# Nanobody mutations against PurS

The target is the bacterial phosphoribosylformylglycinamidine synthase subunit PurS.

Target sequence: MRVRVLITPKEGLLDPEGRAVKEILQDNGYKVKSVRVGKVVELEVDDPSQVKEMVEKFLYNPLIEEYVIE

Starting nanobody, numbered sequentially along the chain: QVQLQESGGGLVQAGGSLRLSCAASGSSFSVAVAGWYRQAPGKEREFVAGIDRDGDTSYADSVKGRFTISRDNAKNTVYLQMNSLKPEDTAVYYCAVYAVFPRPSNPNRYYTRLYWGQGTQVTVSS

The predicted pose of the binder on its target:
Amino acid sequence: MRVRVLITPKEGLLDPEGRAVKEILQDNGYKVKSVRVGKVVELEVDDPSQVKEMVEKFLYNPLIEEYVIE
Amino acid sequence: QVQLQESGGGLVQAGGSLRLSCAASGSSFSVAVAGWYRQAPGKEREFVAGIDRDGDTSYADSVKGRFTISRDNAKNTVYLQMNSLKPEDTAVYYCAVYAVFPRPSNPNRYYTRLYWGQGTQVTVSS
């Protein structure tokens, strides 16, 4: 079973990639209010119900990130 | 909060068919990955079938070609069509749903919770 996990920085100042992208876009004349850069983790698993535990234990940092399982 | 209501279980003779339904109800959610699991007496709960948001499916080897998972996103309902039933398919069947919610503080941001149904008994007599 394929399971997709979206992992993004929490709202705030802990996204240096998002900040850098925003500056590039604004320097090139685009009106951009915010940019966030995250990662997608795609898992092939036998038991999809275990994915939440896998994410919470090993795949994200709850202090600075949040996740969605799709 | 989301509530799952399973239906369609019962007693059936070997070679027969049943269709299970799992209706998800609540406010402000969408169904992501969903699946069916089963637990026979004295055994651990096992994965039966899964379906993702895009409609891609996966099956345990023991049910491939006999069982079909499907979904109706307009009704937030997941189905399991069970054909060519065998006595070894006898179990309590559970649906499980990952539900995705908008965050109250920022509805452009989301979070996920896992919900389990209460189970429905399927009994296959020889």

All structures and binding effects here come from computation rather than measurement.

## CDR3 and the target's C-terminal strand

Round 1 introduces T57A/Y110R/R113E, and predicted affinity rises. In CDR3, Tyr110 only grazes target Tyr67 and Val68, whereas Arg110 packs against Val68 and forms a salt bridge with Glu70. Glu113 pairs with target Lys52, where Arg113 had no steady partner. CDR2 position 57 makes no lasting contact either way. Matching the target's charges is a plausible explanation, though no single mutation can take the credit. This design becomes the current lead.

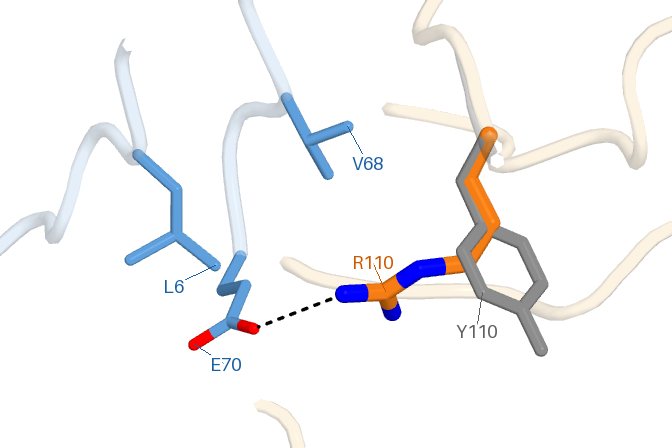
Y110R near target Leu6, Val68 and Glu70, with the old side chain gray, the new one orange and target residues blue. Only one of the repeated predictions is pictured each time, with dashes for its possible hydrogen bonds; the discussion ignores those that don't recur across predictions.

With A32N/R109Y/L114Q in round 2, the modelled interaction gets weaker. Binder Arg109 hydrogen-bonds to the backbone of target Pro9 and forms a salt bridge with Glu66, despite lying near the positive Arg36. Tyrosine still packs there but keeps neither bond, and the Glu113 salt bridge to target Lys52 also goes. Asn32 in CDR1 and Gln114 in CDR3 add hydrogen bonds to the backbones of target Ile69 and Ser49, respectively, apparently too little to compensate. The lead stays.

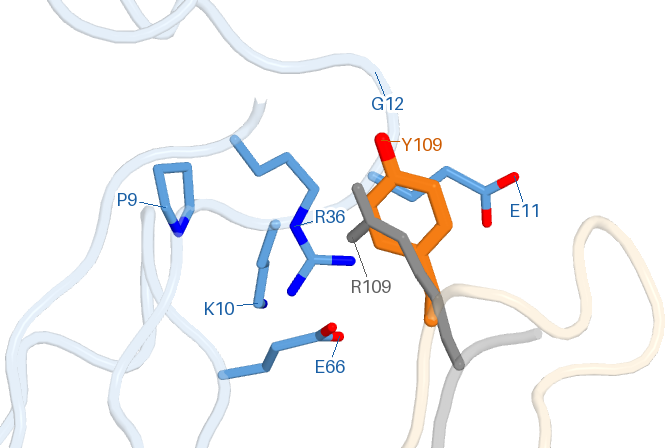
R109Y beside target Pro9, Glu11, Arg36 and Glu66.

Round 3 tries G50Y/R109K, and predicted affinity falls sharply. No reliable pose emerges, so the new contacts are unknown. Gly50 in CDR2 lies at the edge of target Met1, where a ring may not fit. Lysine keeps the charge at binder position 109 but lacks arginine's broad hydrogen-bonding group. Either could matter, and both are dropped.

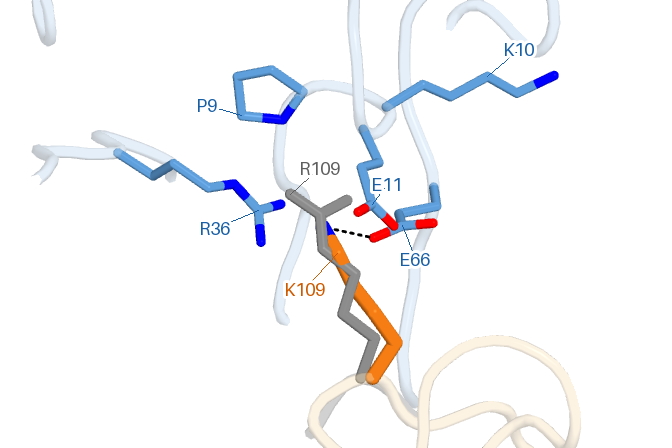
R109K with target Pro9, Glu11, Arg36 and Glu66.

The round 4 pair, I51R/R110L, is expected to hurt. CDR2 position 51 only brushes target Met1 with either side chain. Leu110, however, gives up arginine's packing on target Val68 and its salt bridge to Glu70. That loss is the likelier cause, since it undoes contacts gained in round 1. The lead is unchanged.

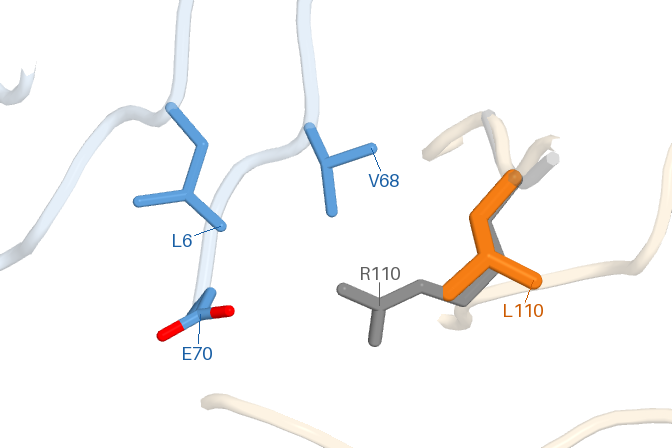
R110L near target Leu6, Val68 and Glu70.

In round 5, R109A/L114I makes the modelled interaction much weaker. Ile114 rests on target Ser49 as leucine did. Ala109 is too short to replace arginine's contacts with target Pro9, Glu11 and Arg36, and it scarcely reaches Glu66. The Glu113 salt bridge is lost too. Emptying position 109 probably does most of the damage, and the pair is discarded.

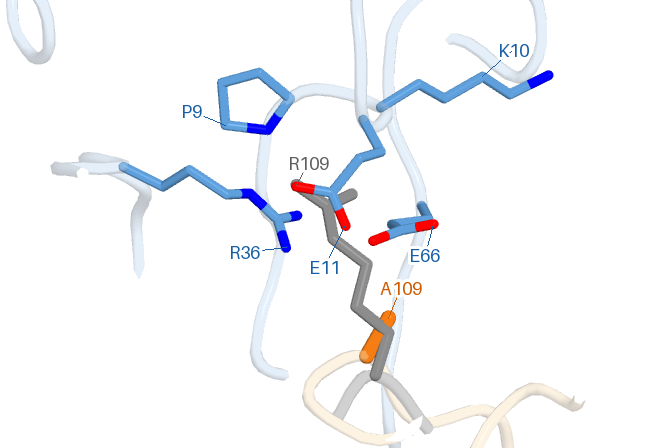
R109A with target Pro9, Glu11, Arg36 and Glu66.

## Around target Ser49, Glu66 and Ile69

Round 6 brings F101Q/L114F, which is expected to help. CDR3 position 101 has no steady contact before or after, while Phe114 offers target Ser49 a broader surface than leucine. Binder Val33 gains packing on target Val3 and Pro48, and framework Tyr37 on Asp47. Round 5 made those same gains, however, so the contacts do not fully explain the result. Binder Arg103 and Glu113 lose their salt bridges, suggesting that neither is essential. This becomes the current lead.

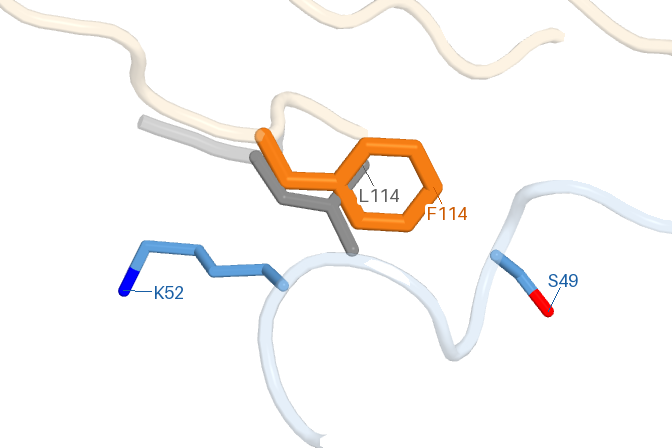
L114F beside target Ser49 and Lys52.

Predicted affinity falls with D52I/R109I in round 7. In CDR2, Ile52 still packs on target Met1 but loses aspartate's hydrogen bond to the Arg2 backbone. Ile109 cannot form the salt bridges that arginine makes in this lead with target Glu11 and Glu66. Both mutations put hydrocarbon where a polar group had a partner, which may explain the decline. Neither is kept.

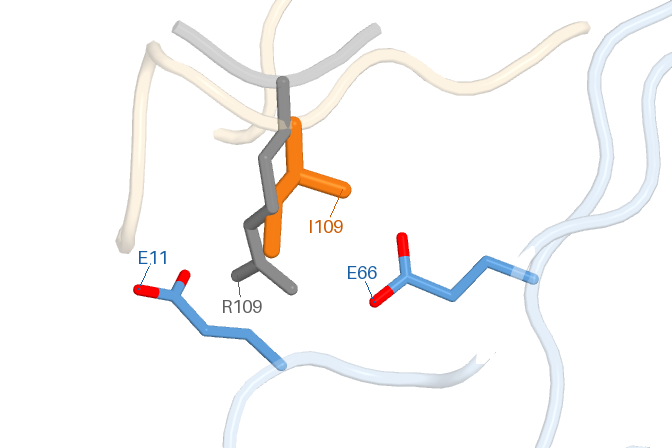
R109I near target Glu11 and Glu66.

Round 8 tests A32D/Y98W and is expected to hurt badly. The model finds no dependable pose. In the lead, CDR3 Tyr98 hydrogen-bonds to the target backbone at Pro48, Ser49, Val51 and Lys52, and packs against Pro48, Lys52 and Ile69. Tryptophan is larger and lacks the hydroxyl. Binder Asp32 would also bring a negative charge to where alanine touches target Glu70. The lead stands.

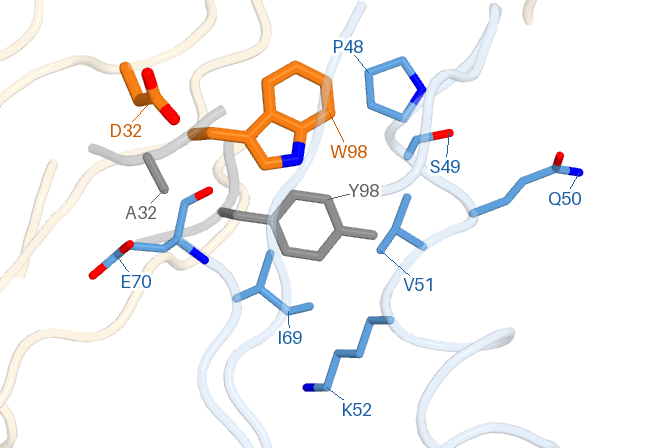
Y98W and A32D with target Pro48 through Lys52, Ile69 and Glu70.

For Y98V/R103Y in round 9, predicted affinity falls steeply, and the pose is again uncertain. Binder Arg103 has only marginal contact with target Glu66, so suspicion rests mainly on Val98, which has neither tyrosine's reach nor its hydroxyl. The pair is set aside.

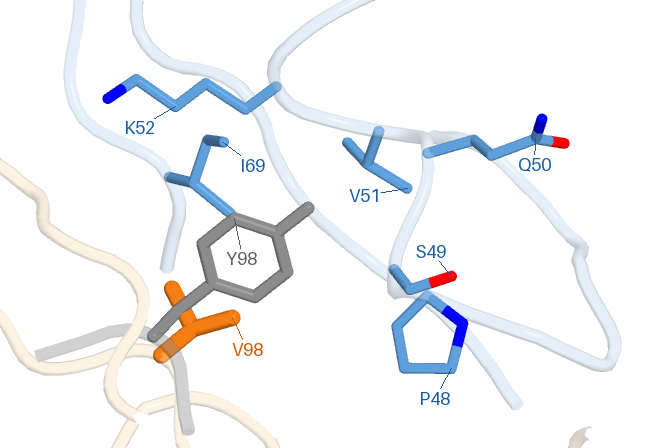
Y98V with target Pro48 through Lys52 and Ile69.

Round 10 combines N106D/R110Y/T112I in CDR3, and the modelled interaction gets far weaker. With no trustworthy pose, only the old contacts offer clues. Asn106 hydrogen-bonds to target Glu11, which could repel an aspartate. Restoring Tyr110 removes the charge that pairs with target Glu70. Thr112 packs on target Ile69 and hydrogen-bonds to its backbone, and isoleucine may sit differently there. None is carried forward.

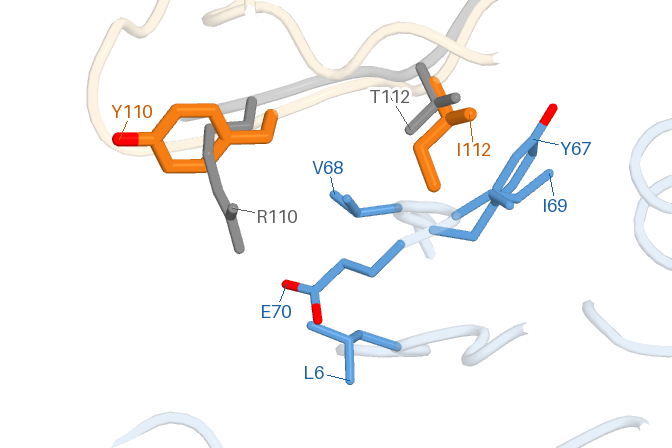
T112I and R110Y, laid onto the lead's pose, near target Tyr67 through Glu70.

V100I/Y111R/T112N, in round 11, brings a large fall in predicted affinity. Yet in CDR3, Ile100 still packs on target Val68, Asn112 keeps the hydrogen bond to Ile69, and Arg111 loses only tyrosine's faint touch on Val68. Elsewhere, binder Phe47 loses packing on target Pro48, and Tyr98 its bond to Val51. These modest shifts do not account for so large an effect. The lead is retained.

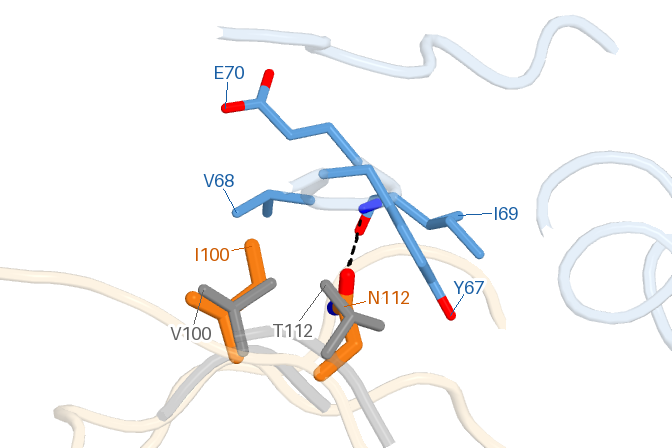
T112N and V100I beside target Tyr67 through Glu70.

Round 12 makes A32R/G50S/T112L, which is expected to hurt substantially and yields no credible pose. Arginine might seem a good partner for target Glu70, but it is much bulkier than binder Ala32. Ser50 adds a side chain near target Met1, and Leu112 replaces the small polar residue on target Ile69. Crowding is possible at each site, and all three are dropped.

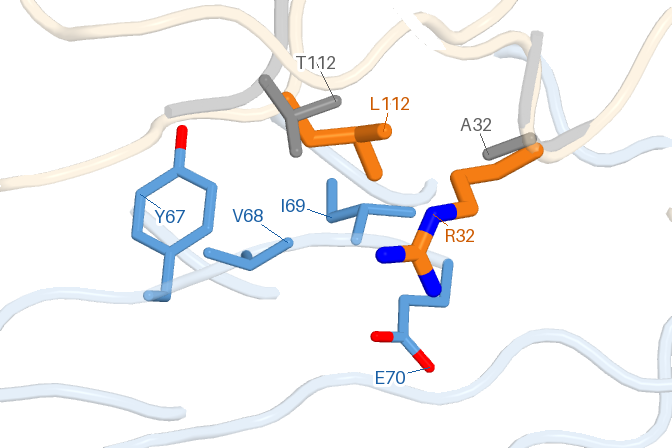
T112L and A32R, overlaid on the lead's pose, with target Tyr67 through Glu70.

## Target Glu11, the N-terminus and the short helix

Round 13 makes N106S alone, and predicted affinity holds about steady. Serine hydrogen-bonds to target Glu11 just as asparagine does, so either small neutral donor seems adequate. Binder Arg103 regains its salt bridge to target Glu66 without evident benefit. The lead keeps Asn106.

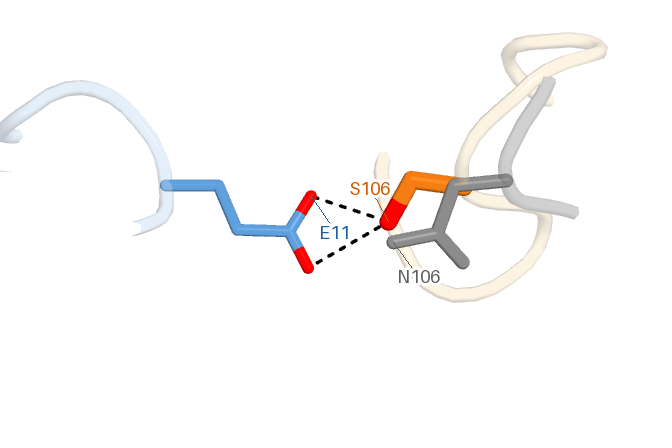
N106S beside target Glu11.

With D52Y/V100F in round 14, the modelled interaction weakens greatly, and the binder cannot be placed with confidence. Binder Asp52 fits against target Met1 and the Arg2 backbone, while Val100 sits on target Val68. Aromatic rings may be too large for one or both sites. The lead does not change.

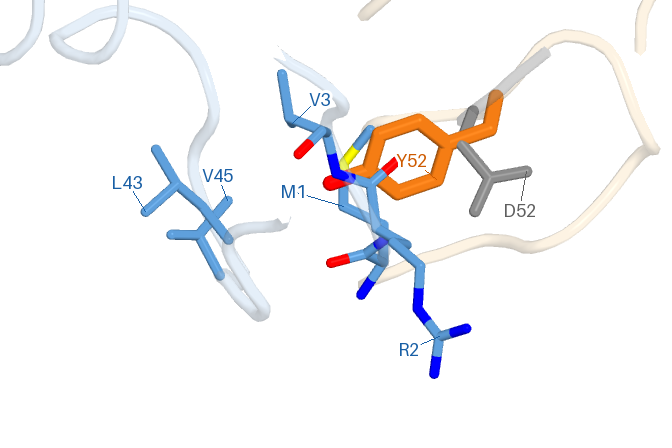
D52Y, laid onto the lead's pose, near target Met1, Arg2 and Val3.

Round 15 makes D52N alone, and predicted affinity rises. Asparagine keeps the hydrogen bond to the target Arg2 backbone, though it no longer packs on Met1. Its CDR2 neighbors engage more closely: Asp54 forms a salt bridge with Arg2, and Asp56 packs on Met1 and bonds to the Arg2 backbone. Removing one negative charge from this acidic loop may let it settle better. This is now the current lead.

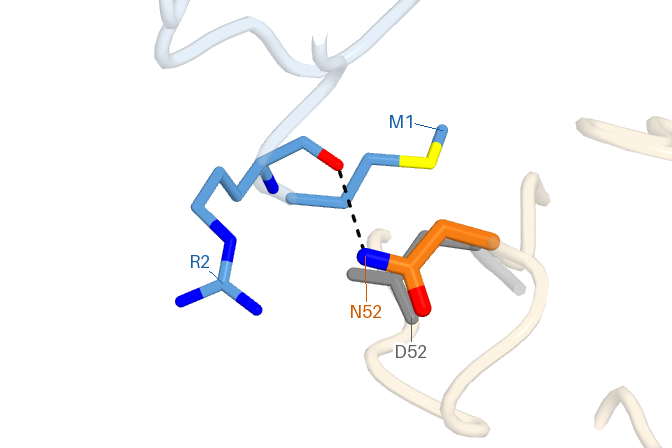
D52N beside target Met1 and Arg2.

In round 16, Y98M/R103N/N106D is expected to hurt severely. Binder Met98 keeps only the packing on target Ile69, losing all of tyrosine's backbone hydrogen bonds. Asp106 trades a hydrogen bond with target Glu11 for an encounter between like charges. Asn103 gives up just a weak touch on target Glu66, so the other two mutations are the likelier causes. None is kept.

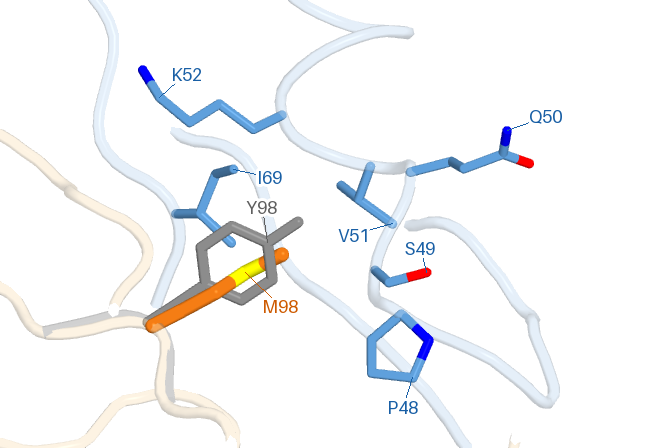
Y98M with target Pro48 through Lys52 and Ile69.

## What PurS wants from a binder

The best design is the round 15 lead, carrying D52N/T57A/F101Q/Y110R/R113E/L114F. Its predicted affinity is far above the starting nanobody's, and its interface is modelled with confidence.

Final sequence: QVQLQESGGGLVQAGGSLRLSCAASGSSFSVAVAGWYRQAPGKEREFVAGINRDGDASYADSVKGRFTISRDNAKNTVYLQMNSLKPEDTAVYYCAVYAVQPRPSNPNRRYTEFYWGQGTQVTVSS

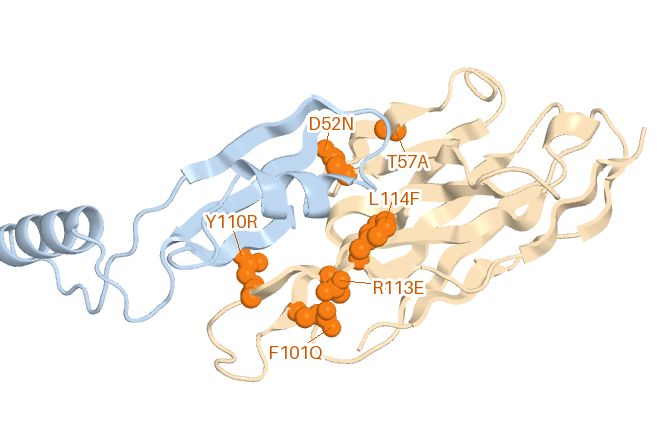
The whole final complex, with the target pale blue, the binder pale orange and side chains that differ from the start as orange spheres.

The predictions favor a CDR3 anchored by Tyr98, which combines ring packing with hydrogen bonds to the target backbone around Pro48 through Lys52. They favor arginine at binder positions 109 and 110, facing target Glu66 and Glu70, and a small neutral donor at 106 for target Glu11. In CDR2, asparagine is preferred to aspartate at 52, with Asp54 and Asp56 engaging target Arg2. Binder Val100 and Thr112 sit compactly on target Val68 and Ile69, while framework Tyr37 and Phe47, along with Phe114, cover target Asp46 through Ser49.

The predictions argue against replacing binder Tyr98 or Arg109, placing an acid beside target Glu11, or enlarging binder positions 32, 50, 100 and 112. Those warnings all come from combined mutations, so each is an inference about the individual position.